Antibody variants against a Rhizobium DUF2218 domain-containing protein

The target is a DUF2218 domain-containing protein from Rhizobium: MRHYVAEAFVAVTDAPCVAERICTWIRHFCGAIVTEGCDRILTFEDGRAIIRLTGDGLFFRVSARDLVTTYGIRALIEGSLLKLASSSAMSTKLFPAMVSHFVWSTTAWPTDTAG

The starting antibody Fv, with its heavy chain (HC) and light chain (LC) each numbered sequentially, is: VH: QVQLQQSDAELVKPGASVKISCKASGYNFLSFIMHWVKQKPEQGLEWIGYIFAGLSKTKYNEKFKGKATLTADKSSSTAYMQLNSLTSEDSAVYFCKMDYIYYWGQGTTLTVSS VL: DIVMTQSQKFMSTSLGNRVSVTCKASQNVYDDLAWFQQKPGQSPKTLIYSASSRHSGVPDRFTGSGSGTDFTLTINNVQSEDLAEYFCQQDYDFPLTFGGGTKLEIK

Structure prediction before any mutation:
């Protein structure tokens, strides 16, 4: 069985605000969002994402059993960040240059990973 | 260059079905949400729904549930909208548009007449 | 459903003037607001997204402003090719909804 994990980090100045706006958009595409401490856990039919608030920004972990689903969830996060970076109201709460150079690291695992 | 190319105008009879296509090029079809919009000459624009091929998800405006069915072909980067049980109220121009409201297709005119 | 209201159905102006098209949302949509231009017989063209960001190829005489519930599209130095209908749209919540449109005439 194969499992894909994509991880990324973006530096932001207001992690709670940026995370809230990301979740506000993505809630339209997922089944549930659960808050556990600094983590926002987003559950999709065939995958999940974690948005973790850190002192320096936001850490993202996307996991799914197929690469297409992984890219779909990544695309939702990327699209939300680009939209926020282009907003005059939100661009001061993140670093637009960092958003435009935002990069995922993806790993394929041969074993199941608990969500 | 992003381009959304829609299928040609359709003239159909009441009660029939039609399938309108929207082929995306110059962009990763799986990375973006495709919306469908209806425009009648005397009315504004109405959102029909979206399809997100990357997650195989659709969502419909309640007004169009049962009327419209959204599908996609990932290998050809083409989104489809099927309209069923056509009436004169379905006569309109239909657009596909990319998420984040960046690009619009050229439109497909549907005329339903007896 | 979020109602988008463009109170001015028609506006008339002269070449070189500045005109402002307004759009009001029935609830806070933050800056999830777009502006489209539609010329007769054509598909809409995106002018502004995220309330204030110009789409590719749009002249800088088009500016978007506002947030929350009150939004404005300002056209500076109006040109003859700006004869069109202008629509706002919120993409904060489903169903996505559009304003009724504002037709700009150049006299």

All structures and outcomes here are a model's predictions, and none has been tested by experiment.

HC Leu55Lys, in CDR-H2, makes the antibody far less likely to bind, by the model. The leucine rests against target Phe44, Thr69 and Gly72, whereas the lysine variant has no reliable pose. A charged side chain probably suits this uncharged patch poorly. The starting design remains the current lead.

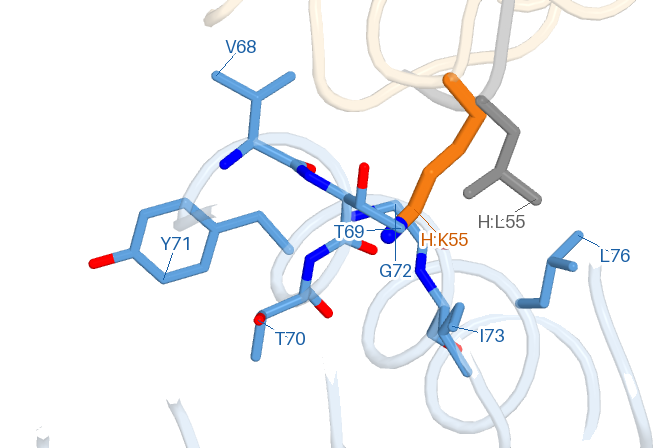
HC Leu55Lys overlaid on the earlier pose near target Thr69, Gly72 and Ile73, with the old side chain gray, the new one orange and target residues blue. Throughout, dashed lines are the polar contacts of just the one model drawn; the description keeps to bonds found in a majority of the models.

LC Ser53His, in CDR-L2, is predicted to stabilize the complex. The serine's hydrogen bond to the backbone of target Ser86 gives way to histidine packing against that residue. Elsewhere, HC Asp99 meets target Trp25, and LC Asp91 loses its salt bridge to target Lys83. The ring may cover this helix end better than a small hydroxyl can. This variant becomes the current lead.

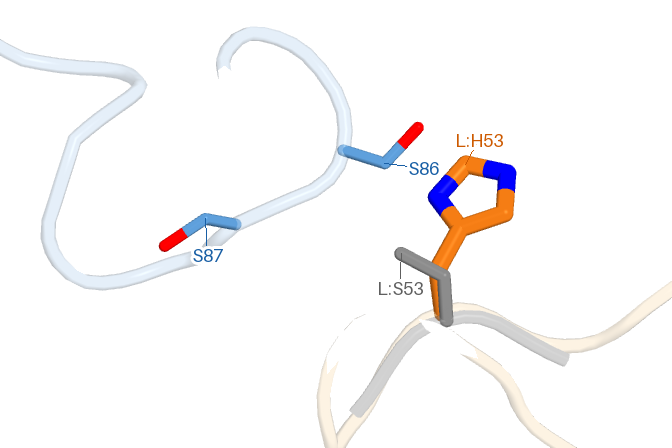
LC Ser53His beside target Ser86 and Ser87.

With HC Tyr100Phe + HC Ile101Leu + LC Asp32Tyr, binding becomes more likely, by the model. In CDR-H3, Phe100 gives up the tyrosine's hydrogen bond to target Trp25 but still lies against target Trp25, Gly79 and Lys83. HC Leu101 grazes target Leu82, where isoleucine had no lasting contact. In CDR-L1, Asp32 was only brushing target Arg21 and Lys83, while tyrosine packs against both and against Trp25.

Target Lys83 also gains a salt bridge from HC Asp99 and a hydrogen bond from HC Tyr102, and LC Ser50 reaches target Ser87. This comparison cannot divide the credit among the replacements, and all three enter the current lead.

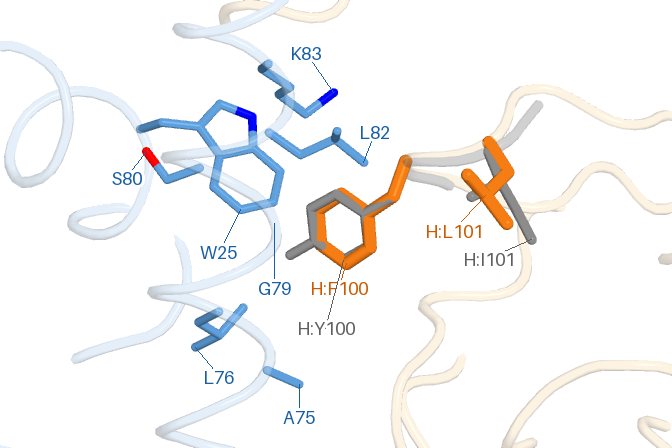
HC Tyr100Phe and HC Ile101Leu among target Trp25, Gly79, Leu82 and Lys83.

The reversion LC His53Ser is predicted to destabilize the complex. Serine contacts and hydrogen-bonds to target Ser87 in place of the histidine's packing on Ser86, and LC Asp91 loses a backbone hydrogen bond with target Trp25. The new polar contact apparently does not make up for these losses, so histidine stays.

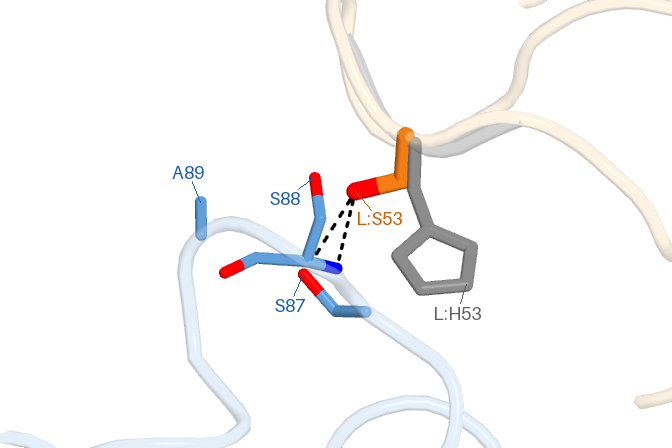
LC His53Ser near target Ser87, Ser88 and Ala89, with the old binder overlaid on the new pose.

LC Tyr32Asp, another reversion, leaves the antibody less likely to bind, by the model. Aspartate forms salt bridges with target Arg21 and Lys83, but the ring's packing against them and Trp25 is gone. HC Asp99 and HC Tyr102 also lose their bonds to target Lys83. Arginine and lysine have long hydrocarbon stems, and covering these may be worth more here than pairing with their charges. Tyrosine is retained, with evidence now that it helps in its own right.

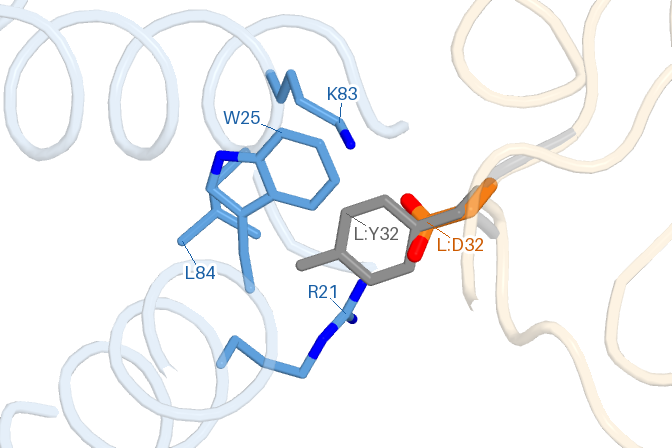
LC Tyr32Asp facing target Arg21, Trp25 and Lys83.

For HC Tyr50Gln + HC Phe52Leu + HC Leu55Gly, the prediction is a greatly destabilized complex. In the current lead, these CDR-H2 residues cover target Phe29 (Tyr50), Gly72 and Leu76 (Phe52), and Phe44, Thr69 and Gly72 (Leu55). The variant cannot be placed on the target with confidence. Losing so much nonpolar surface is a plausible cause, though no single replacement can be blamed, and none is kept.

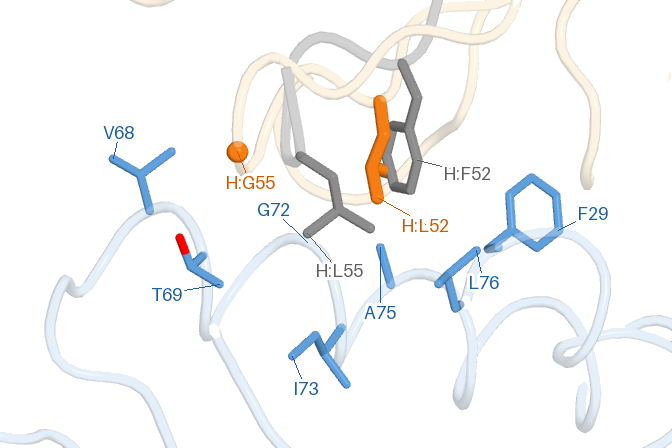
HC Phe52Leu and HC Leu55Gly near target Phe29, Thr69, Gly72 and Leu76.

HC Asp99Glu, in CDR-H3, lowers the modelled likelihood of binding. Glutamate preserves the salt bridge to target Lys83 and adds packing against target Trp25. However, LC Ser50 loses touch with target Ser87, and LC Asp91 loses its backbone hydrogen bond with Trp25. The extra methylene may disturb the fit of neighboring loops even though the charge is unchanged. Aspartate remains.

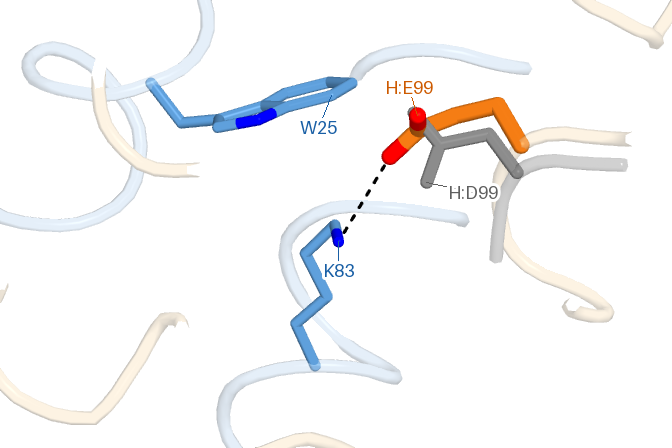
HC Asp99Glu beside target Trp25 and Lys83.

LC Ser50Asn, in CDR-L2, is predicted to destabilize the complex severely. Like serine, asparagine hydrogen-bonds to the backbone of target Lys83 and touches Ser87, but it no longer packs against Ser86. LC His53 gains a hydrogen bond to the target Ser86 backbone, while LC Tyr32 comes away from target Trp25 and Lys83, and the LC Asp91 bond with Trp25 disappears. The site seems too tight for the larger amide, and the current lead keeps serine.

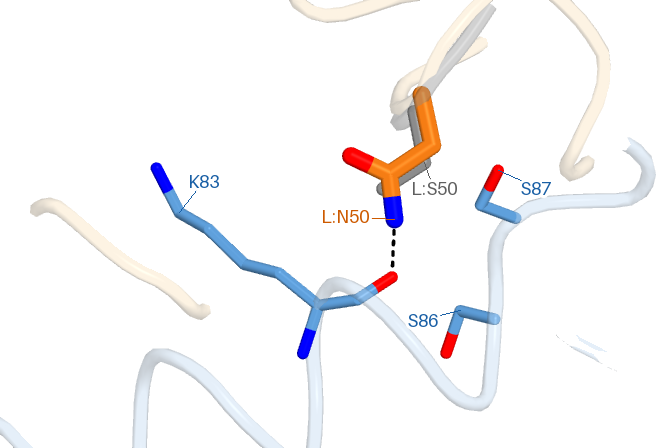
LC Ser50Asn next to target Lys83, Ser86 and Ser87.

The variant LC Phe94Asn, in CDR-L3, is less likely to bind, by the model. Phenylalanine lies against target His28 and Phe29, whereas asparagine only skims His28. A short polar side chain probably cannot replace the contact between rings, and it is not adopted.

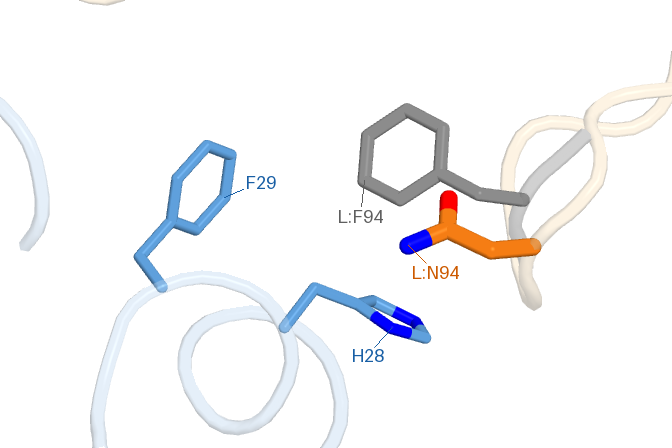
LC Phe94Asn near target His28 and Phe29.

LC Phe94Leu is predicted to make the complex less stable. Leucine holds on to target His28 but misses Phe29. Contacts shift elsewhere too: HC Tyr50 and LC Tyr92 gain hydrogen bonds near target His28, while LC Tyr30 leaves target Arg21 and both LC Tyr32 and LC Ser50 lose contacts with target Lys83. Both replacements at this position lose Phe29, suggesting that the ring's reach matters beyond its hydrophobicity. Phenylalanine stays.

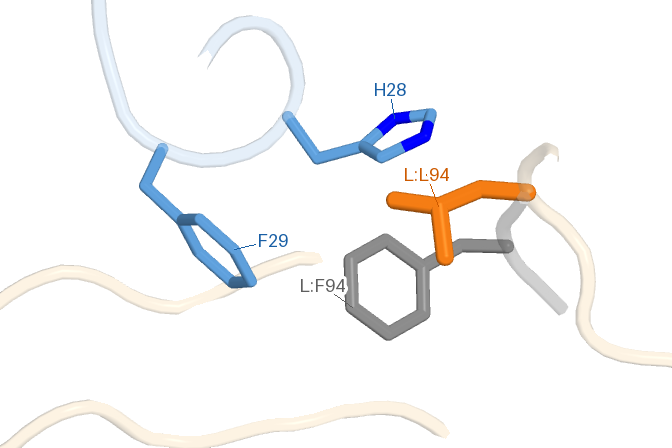
LC Phe94Leu near target His28 and Phe29.

With LC Asp93Val, also in CDR-L3, the modelled chance of binding falls sharply. Both side chains pack against target His28, so the local contact does not explain the result. Farther away, LC Tyr32, Ser50 and Asp91 lose contacts with target Lys83, Ser87 and Trp25, respectively. The branched valine might alter how the loop sits. The current lead is unchanged.

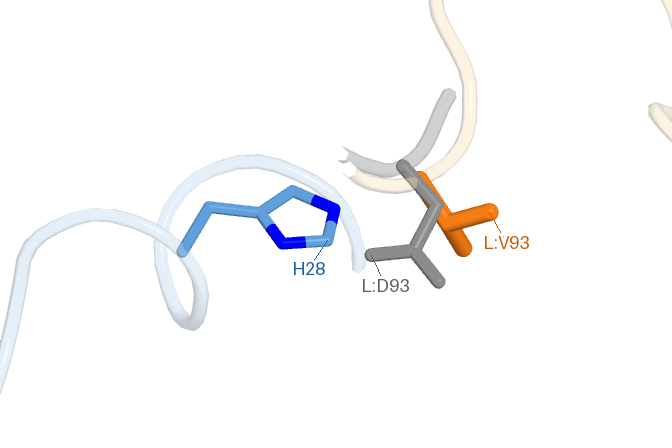
LC Asp93Val beside target His28.

HC Ser31Thr + LC Tyr30His + LC Tyr32Trp is predicted to destabilize the complex greatly. In CDR-H1, threonine turns a glancing contact with target Ala75 into packing. In CDR-L1, histidine keeps the contact with target Arg21, while tryptophan keeps Trp25 and Lys83 but loses Arg21. LC Ser50, Ser52 and Asp91 also lose contacts with target Ser87, Ser88 and Trp25, respectively. The bulkier tryptophan could be displacing the light chain, but its effect is not isolated. All three are discarded.

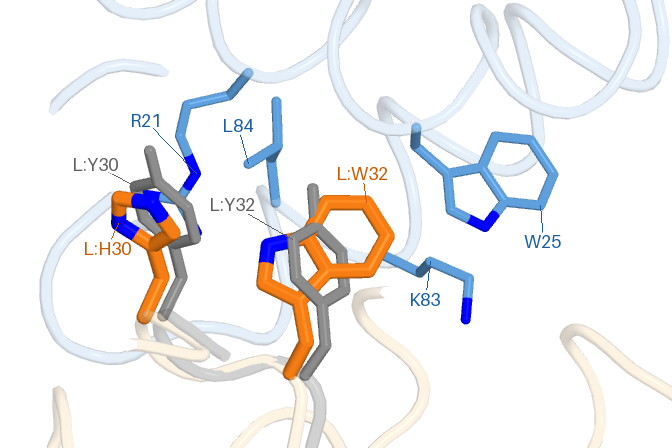
LC Tyr32Trp and LC Tyr30His near target Arg21, Trp25 and Lys83.

HC Phe32Ile, in CDR-H1, makes binding more likely, by the model. Neither side chain has a lasting contact with the target, so the contacts offer no explanation. An indirect effect on loop shape is possible. The variant becomes the current lead.

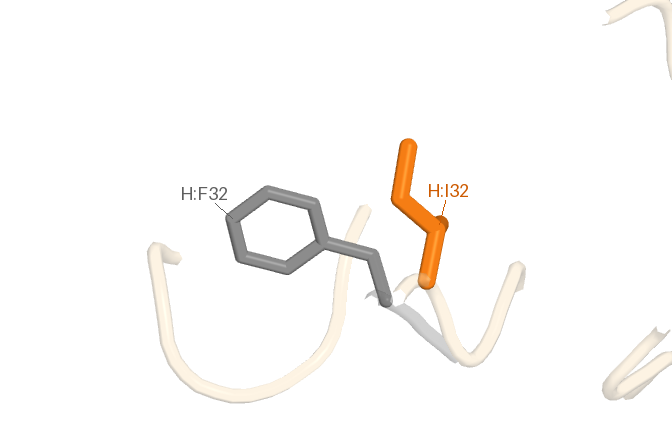
HC Phe32Ile, with no target residue near enough to be shown.

HC Leu30Ile + HC Phe52Leu + HC Phe100Trp gives a variant that is much less likely to bind, by the model. Isoleucine adds target Tyr71 to the existing contact with Val68. Leucine at 52 keeps target Leu76 but gives up Phe29 and Gly72, and tryptophan trades target Leu76 for Ala75. Other HC residues gain contacts, but LC Tyr30 leaves target Arg21 and LC Tyr32 leaves target Trp25 and Lys83. The heavy chain's gains may come at the light chain's expense, although the replacements cannot be judged separately. None is carried forward.

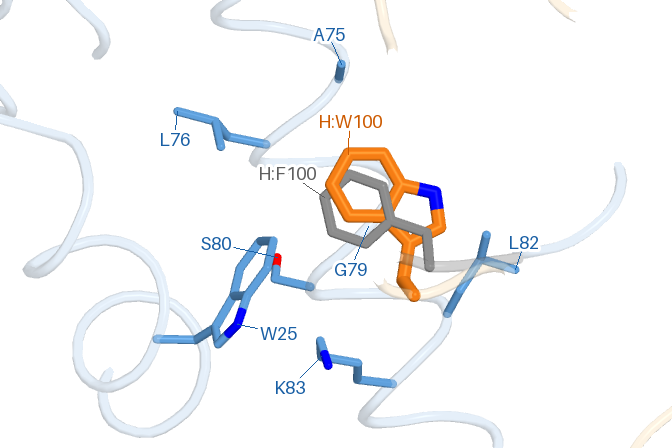
HC Phe100Trp among target Trp25, Ala75, Leu76, Gly79 and Lys83.

A large predicted destabilization follows HC Asp99Leu. Leucine packs against target Trp25 but cannot form the salt bridge to Lys83, and LC Ser50 loses target Ser87. Taken with the milder setback from glutamate, this suggests that both negative charge and short length matter here. The current lead keeps aspartate.

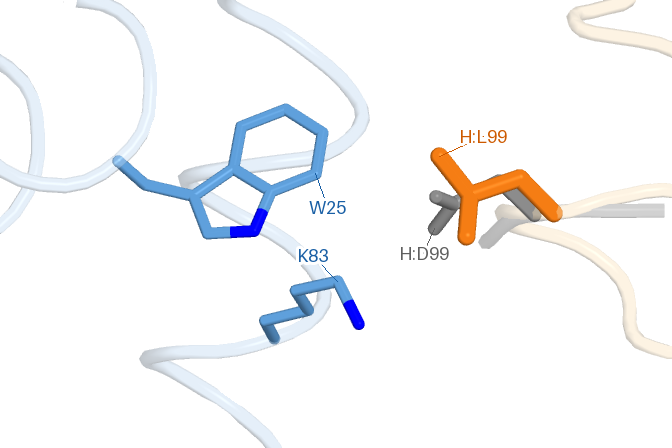
HC Asp99Leu beside target Trp25 and Lys83.

LC His53Ser, now made with HC Ile32 present, is predicted to destabilize the complex. Serine both packs against target Ser86, as histidine does, and hydrogen-bonds to its backbone. These contacts do not account for the preference, but histidine is favored in each background tested and is retained.

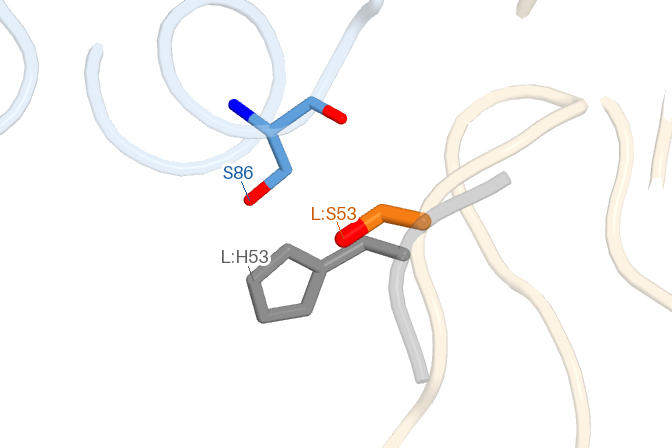
LC His53Ser beside target Ser86.

The best design overall carries HC Phe32Ile + HC Tyr100Phe + HC Ile101Leu + LC Asp32Tyr + LC Ser53His. By the model, it is far more likely to bind than the starting design, and its interface is predicted with confidence.

Its sequence is: VH: QVQLQQSDAELVKPGASVKISCKASGYNFLSIIMHWVKQKPEQGLEWIGYIFAGLSKTKYNEKFKGKATLTADKSSSTAYMQLNSLTSEDSAVYFCKMDFLYYWGQGTTLTVSS VL: DIVMTQSQKFMSTSLGNRVSVTCKASQNVYDYLAWFQQKPGQSPKTLIYSASHRHSGVPDRFTGSGSGTDFTLTINNVQSEDLAEYFCQQDYDFPLTFGGGTKLEIK

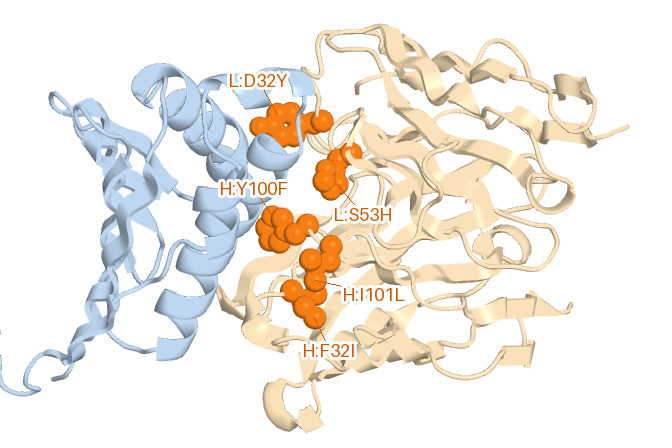
The whole final complex, with the target pale blue, the binder pale orange and side chains that differ from the start as orange spheres.

Against this mostly helical site, the predictions favor broad aromatic and nonpolar coverage. HC Tyr50, Phe52 and Leu55 cover the patch around target Phe29, Phe44, Thr69, Gly72 and Leu76, and LC Phe94 spans target His28 and Phe29. Around target Trp25 and Lys83, the favored arrangement has rings at HC Phe100 and LC Tyr32, with the short, acidic HC Asp99 pairing with the lysine. Near target Ser86 and Ser87, the model prefers a small serine at LC 50 and histidine at LC 53. It also favors isoleucine at HC 32 and aspartate at LC 93, which forms a salt bridge with target Arg27 in the final design.

The predictions argue against lysine at HC 55, trimming several CDR-H2 side chains together, removing the ring at LC 32 or LC 94, and enlarging LC 50 or HC 99. Tryptophan at LC 32 or HC 100 appears only in poorly faring combinations, so it warrants caution. An added hydrogen bond or salt bridge is no assurance of a better prediction, especially when it costs the packing around target Trp25 and Lys83.